Client: The target is an AB hydrolase-1 domain-containing protein from the Terrabacteria group, possibly just one domain of it: MIFGAGERWVILVHGEGQDLDAWRSLAHLLSDRELCALAFDLPGHGASDGEWTAELAVPAVMSAVDFAKSAGAQQIHLIGAKIGALAVLAVAAHDRYQPHSIVALSPTIDERVAVMSLVREARAPKLILVGSLDAAGLKSAEAVYRGAIGHCELTQFPVSSEGTDLLAGDWGPHAREKVLAHLTHEG

The starting design is a 68-residue minibinder: MAKLTLKEFNAARDAIADFATEAAREITEENGVSVSLSVRHDPDGDGDNDRFRIKVSIFKNDDDDDDR

The two are predicted to dock like this:
Amino acid sequence: MIFGAGERWVILVHGEGQDLDAWRSLAHLLSDRELCALAFDLPGHGASDGEWTAELAVPAVMSAVDFAKSAGAQQIHLIGAKIGALAVLAVAAHDRYQPHSIVALSPTIDERVAVMSLVREARAPKLILVGSLDAAGLKSAEAVYRGAIGHCELTQFPVSSEGTDLLAGDWGPHAREKVLAHLTHEG
Amino acid sequence: MAKLTLKEFNAARDAIADFATEAAREITEENGVSVSLSVRHDPDGDGDNDRFRIKVSIFKNDDDDDDR
């Protein structure tokens, strides 16, 4: 599903047990900023066919990047939540798939998706968001931050929210401003 | 100024991040304030500098002090 238009694309990757609808609020916000948002369902989620296994996450994101390029994207950003966050980091480590920037919302560590030695090869600018009261998510976000190369920021908010829920509630405006600033290189 | 090795930089980054993370969580849970914390490393130029930065923002909780 595509929101907006233009040559600057943001690919939105949901977490396990979700679908593209988790991204509607952010996708509209990006469209209002003249960014083209692409949200899609991972295999076995939402309207997508097939059985889900975590090993399918990376190939699915690669296919979304290839589609965006064929549709005229000149600049691609990757945003993922939970397992989708690990998938975008893993994709970004491949030379052919290096994005302009990466946002990881409450990333999950899962070797079925990628080993951390690969994840650490992603050199595009990275923003990691997490709730400080999400104990497992905070540990995983710290693991992604450790040994990262290039620009990398880990920002925690005083919430227990996970993934796309970080973009909602009382701290949602702060999280959304961080995301927008990162995607536009403001800071 | 002497540059840190990657090992020294990562160790300092991790130690400070762990300390600040625990403090931010504890303050948020215990004191009727909300703490947002950012840790960032930011290579400057072609890797001549690999700066590590922390930003802390502290906000007062509104009317949610009934159960802390």

Where do they meet?

Consultant: The binder's first strand pairs with the target's strand running from Cys152 to Phe157. Its first helix faces the target's Glu142, Tyr145 and Arg146, while Phe59, on its second strand, rests against the target's Trp171. Every residue I mention above 100 belongs to the target, and the rest to the binder. All structures and binding effects here are computed, with no binder made or tested. Each step is compared with the parent sequence, the best design up to that point.

Client: What is the verdict on Asp18 to Glu?

Consultant: Neutral, by prediction, so the parent sequence stays. On the binder's helix, Asp18 forms a salt bridge with Arg146 but sits near the like-charged Glu142. The longer Glu keeps that awkward neighbor and loses the bridge, and Thr21 loses its hydrogen bond to Glu142. Apparently neither bond is essential here.

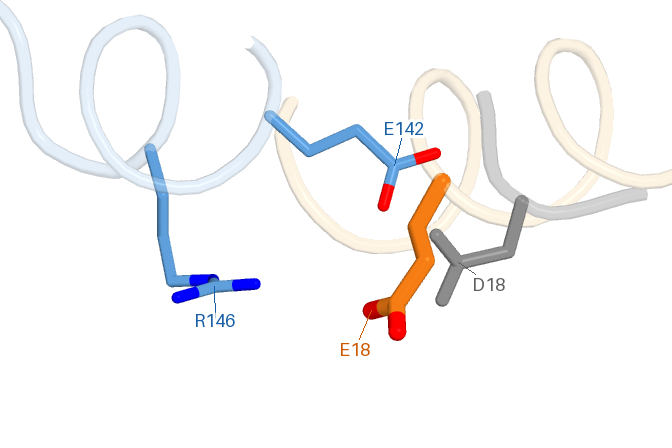
Asp18 to Glu beside Glu142 and Arg146, with the old side chain gray, the new one orange and target residues blue. These views use one predicted model apiece and draw its polar contacts as dashes; the text counts only contacts that most of the models share.

Client: Does Val35 to Lys gain or lose affinity?

Consultant: It is predicted to lose affinity, so Val stays. This strand residue only grazes Gln156, Phe157 and Pro158. With Lys there is no reliable model of the complex, so the contacts cannot tell us why.

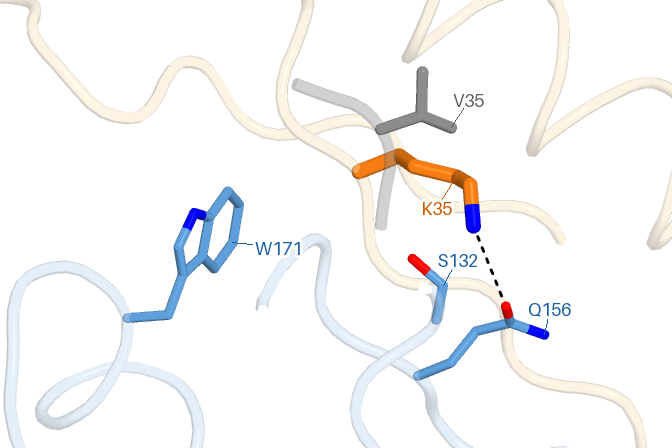
Val35 to Lys, with the target's Ser132, Gln156 and Trp171.

Client: Is Arg40 to Thr a help, a hindrance or neither?

Consultant: Neither, in the predictions, and it is not kept. Arg40 lies against His151 and Glu153 on the target, whereas the shorter Thr reaches only Glu153. Neighboring His41 also loses its contacts with Ala148 and Gly150. The long, positive side chain seems dispensable.

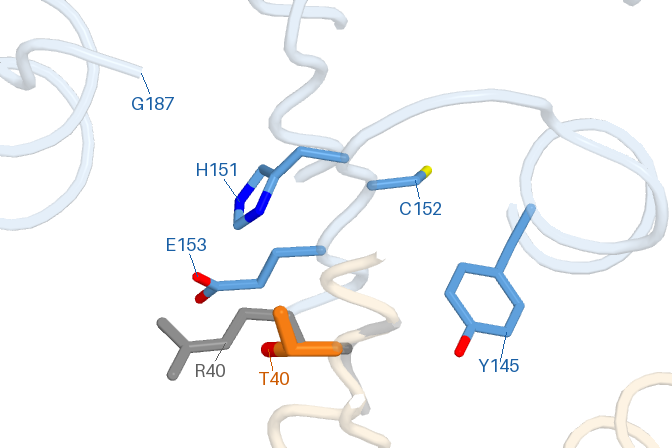
Arg40 to Thr near the target's His151, Cys152 and Glu153.

Client: My supervisor wants to know whether Val35 to Ala makes a better binder.

Consultant: No, the two are predicted to be on par, and Val remains. The binder shifts, letting Ala35 form a backbone hydrogen bond with Gln156. Ser34 trades Pro158 for Phe157, and Thr21 loses its bond to Glu142. The gains and losses may simply cancel.

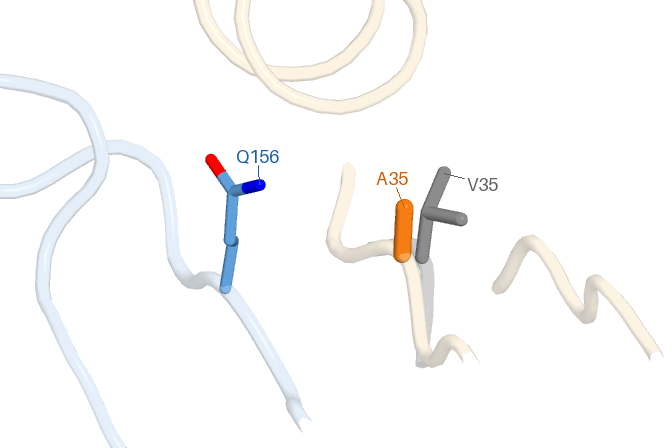
Val35 to Ala beside the target's Gln156, with the old binder laid onto the new pose.

Client: Tell me if Val39 to Leu compromises binding.

Consultant: Yes, predicted binding is compromised, so we keep Val. It nestles against Tyr145 and Leu154 while its backbone pairs with Leu154. Leu yields no dependable pose. Perhaps it is too bulky, or misses the branching near the backbone that suits Val to strands.

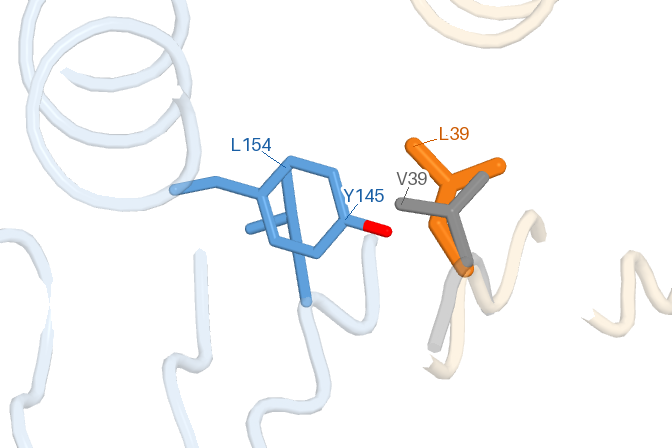
Val39 to Leu, with the target's Tyr145 and Leu154.

Client: Your verdict on Ala17 to Tyr?

Consultant: Highly beneficial in the predictions, and it enters the parent sequence. Ala17, on the helix, scarcely reaches Glu142. Tyr lies against Glu142 and Leu154 and hydrogen-bonds to both Glu142 and Gln156. Arg13 also gains a bond to the backbone of Arg146, and Asp18 no longer crowds Glu142, though Thr21 loses its bond there. A ring tipped with a hydroxyl probably fills vacant space while satisfying its polar rim.

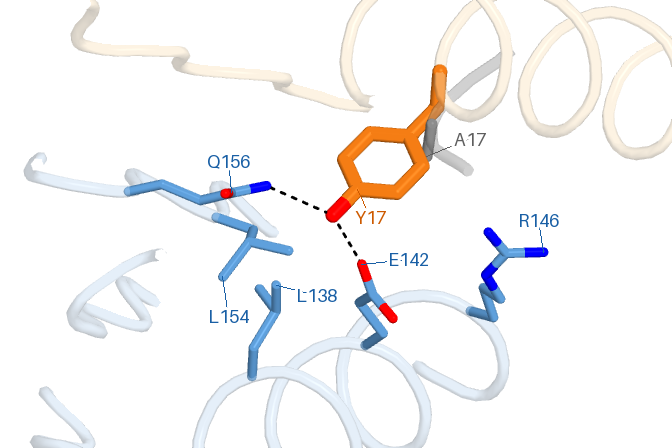
Ala17 to Tyr among the target's Glu142, Arg146, Leu154 and Gln156.

Client: How does Ser34 to Thr affect affinity?

Consultant: Predicted affinity falls sharply, so Ser stays. Ser34 sits against Pro158, but Thr contacts Phe157 and Trp171 instead, and the binder shifts. Further along, Val39 loses its packing with Leu154, and Asp42 and Pro43 let go of His151. One extra methyl group may be enough to disturb how the whole strand sits.

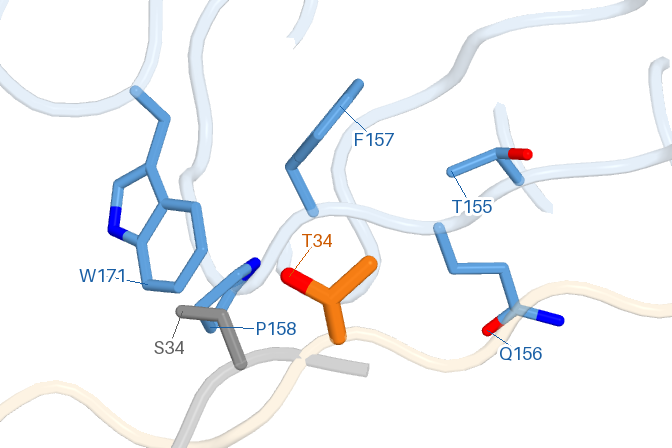
Ser34 to Thr near the target's Phe157, Pro158 and Trp171, with the old binder laid onto the new pose.

Client: Would Asp18 to Arg help or hinder?

Consultant: The modelling makes it a hindrance, and Asp is retained. The salt bridge to Arg146 goes, and Arg18 finds no lasting partner. Arg13 and Asp14 lose contacts with Arg146 too. Since Glu lost the bridge harmlessly, the likelier problem is a positive charge facing the positive Arg146.

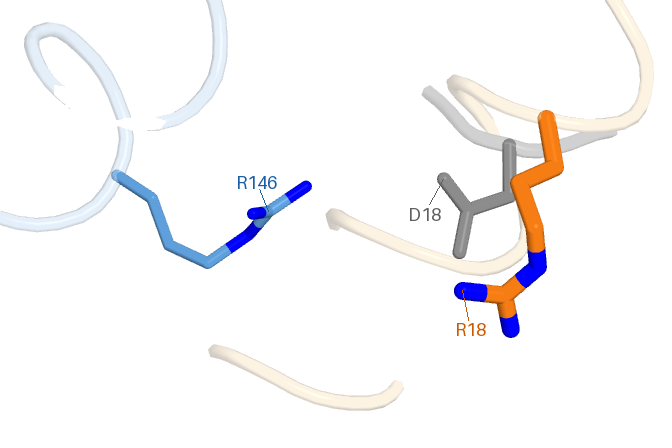
Asp18 to Arg beside the target's Arg146.

Client: Is the His41 to Ala version a better binder than the parent sequence?

Consultant: Yes, it is predicted to be the better binder, and it becomes the parent sequence. By this point His41 holds the target only through a backbone hydrogen bond with Cys152, which Ala preserves. Arg13 gains contacts with Arg146 and the backbone of Ala148, and Tyr17 now touches Tyr145, although Val39 and Pro43 lose some packing. Removing the ring may let the binder's helix settle more snugly.

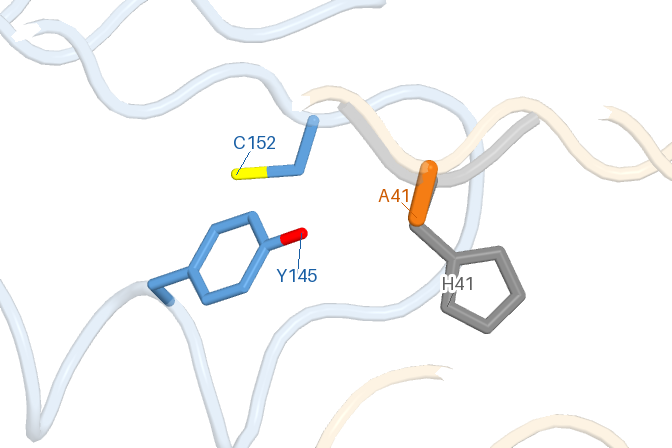
His41 to Ala near the target's Tyr145 and Cys152.

Client: Does Ser38 to Lys compromise binding?

Consultant: Yes, severely, according to the predictions, so it is dropped. Ser38 touches and hydrogen-bonds to Thr155 in the middle of the paired strands. Lys lies against His151 and Glu153 instead, with the binder in a different pose. A short polar side chain probably fits beside Thr155 where a long, charged one cannot.

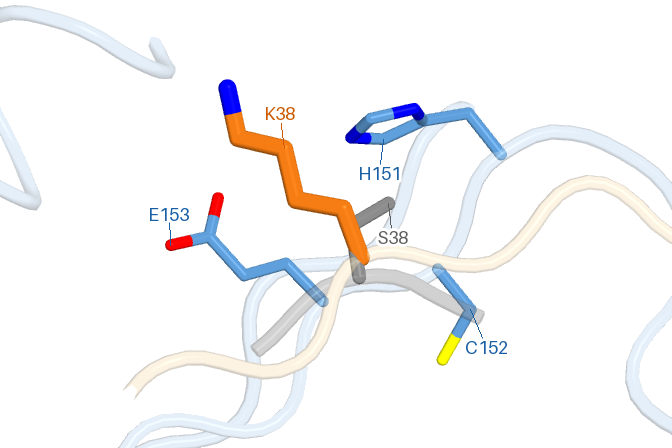
Ser38 to Lys near the target's His151, Cys152 and Glu153, with the old binder laid onto the new pose.

Client: And the verdict on Ala41 to Gly?

Consultant: Strongly detrimental, as modelled, so Ala stays. The backbone bond with Cys152 survives and Val39 regains Leu154, but Arg13 loses Ala148 and Tyr17 loses Tyr145. Those changes look modest for such a drop. Gly's flexibility may loosen the end of the strand, which would make Ala a compromise between bulk and floppiness.

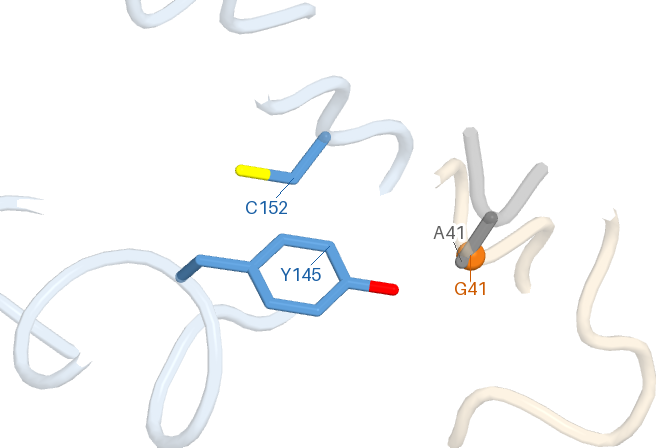
Ala41 to Gly near the target's Tyr145 and Cys152.

Client: Does Phe59 to Met gain or lose affinity?

Consultant: Neither; predicted affinity is conserved, and Phe stays. Both side chains pack against Trp171. Ser34 and Ser36 pick up contacts with Trp171 and Phe157 respectively, while Arg13 loses its bond to Ala148. Hydrophobic cover for Trp171 seems sufficient, with or without a ring.

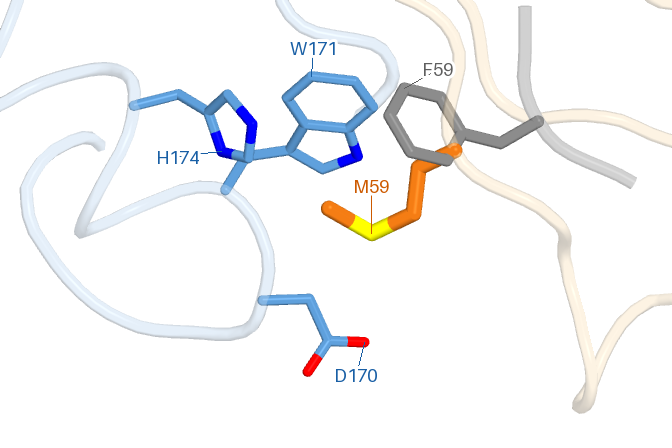
Phe59 to Met near the target's Asp170, Trp171 and His174.

Client: Is Tyr17 to Arg a help, a hindrance or neither?

Consultant: A major hindrance, by prediction, so we keep Tyr. Arg gives up Glu142, Leu154 and Gln156, bonding instead to the backbone of Tyr145, Arg146 and Ala148. The binder shifts, and Arg13 loses its hold on Tyr145 and Arg146. Although one might expect a salt bridge with Glu142, Arg17 appears to compete for Arg13's place.

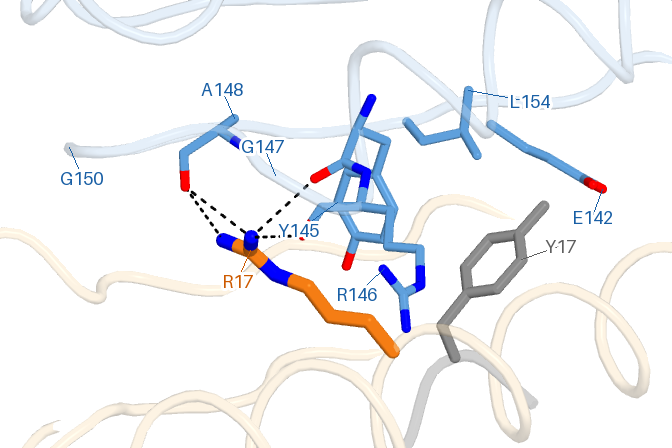
Tyr17 to Arg among the target's Glu142, Tyr145, Arg146, Ala148 and Leu154.

Client: My supervisor also asks whether Tyr17 to Trp gives a better binder.

Consultant: No, it is predicted to be a poorer binder, and Tyr remains. Trp still bonds to Glu142 and packs against Tyr145 and Leu154. However, it loses Arg146 and touches Gln156 without hydrogen-bonding to it. This suggests that Tyr's shape and its ability to bond both polar partners matter more than sheer size.

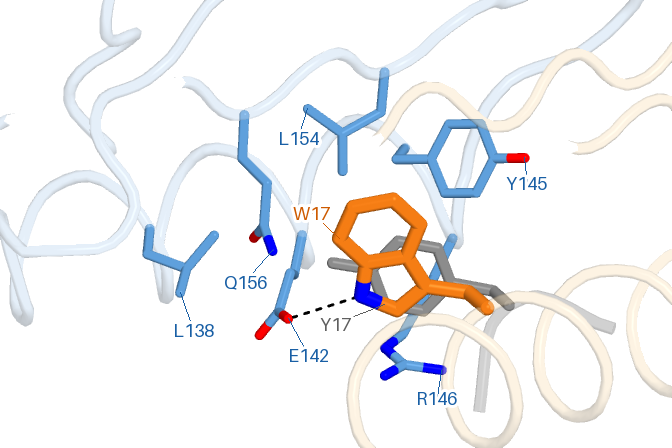
Tyr17 to Trp among the target's Glu142, Tyr145, Leu154 and Gln156.

Client: Tell me if Ser36 to Glu compromises binding.

Consultant: It doesn't; it strengthens predicted binding and joins the parent sequence. Ser36, on the strand, bonds to the backbone of Gln156 and touches Trp171. Glu exchanges those contacts for packing along Thr155 and Phe157 and a hydrogen bond to His174, while Ser34 takes up contact with Trp171. The extra length probably pays by carrying a hydrogen-bond acceptor out to that target helix.

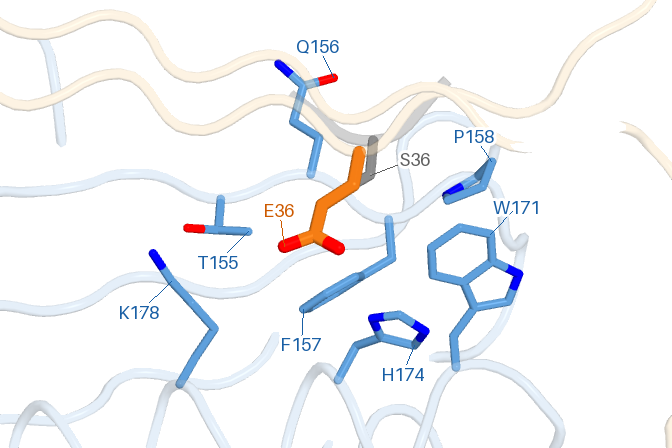
Ser36 to Glu near the target's Thr155, Phe157, Trp171 and His174.

Client: What is the verdict on Val39 to His?

Consultant: Detrimental in the predictions, so Val is kept. His maintains the backbone pairing with Leu154 and adds contact with Tyr145. Other contacts appear nearby, while Ser38 loses its packing against Thr155. The contacts do not readily explain the decline, but as with Leu, a larger side chain may suit this strand position less well.

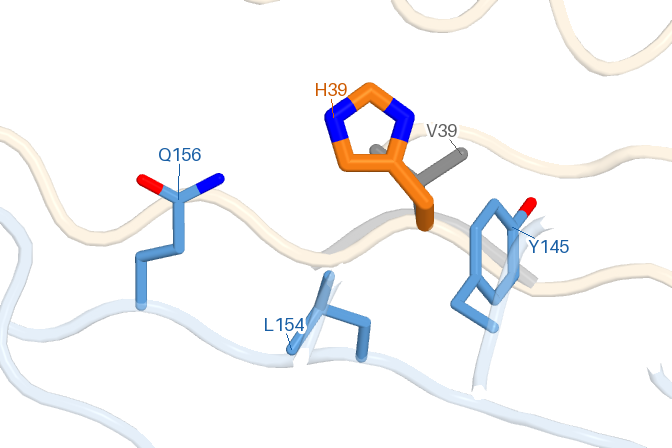
Val39 to His near the target's Tyr145, Leu154 and Gln156.

Client: Which design is best overall?

Consultant: The one carrying three mutations: Ala17 to Tyr, His41 to Ala and Ser36 to Glu. It is predicted to bind far better than the start, with a confidently modelled interface. Its sequence is: MAKLTLKEFNAARDAIYDFATEAAREITEENGVSVELSVRADPDGDGDNDRFRIKVSIFKNDDDDDDR

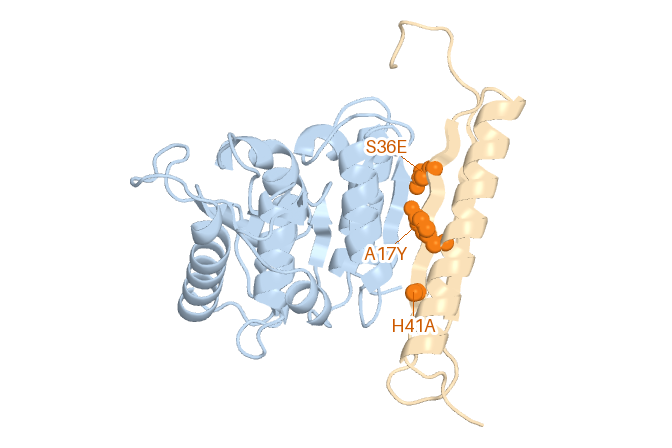
The whole final complex, with the target pale blue, the binder pale orange and side chains that differ from the start as orange spheres.

Client: So what does this target want from a binder?

Consultant: The predictions favor a strand whose backbone, at Leu37, Val39 and Ala41, pairs with the target's Gln156, Leu154 and Cys152. Along it they prefer compact side chains: Ser34, Ser38 beside Thr155, Val39 and Ala41. Position 36 benefits from the longer Glu, which reaches His174.

On the binder's helix, they favor Tyr17 linking Glu142 and Gln156, with Arg13, Asp14 and Asp18 gathered around Arg146. There is some latitude elsewhere: 18 can be either acidic residue, 35 Val or Ala, 40 Arg or Thr, and 59 Phe or Met against Trp171.

They argue against Arg at 17 or 18, Trp at 17, Lys at 35 or 38, Thr at 34, the larger Leu or His at 39, and either the bulk of His or the flexibility of Gly at 41.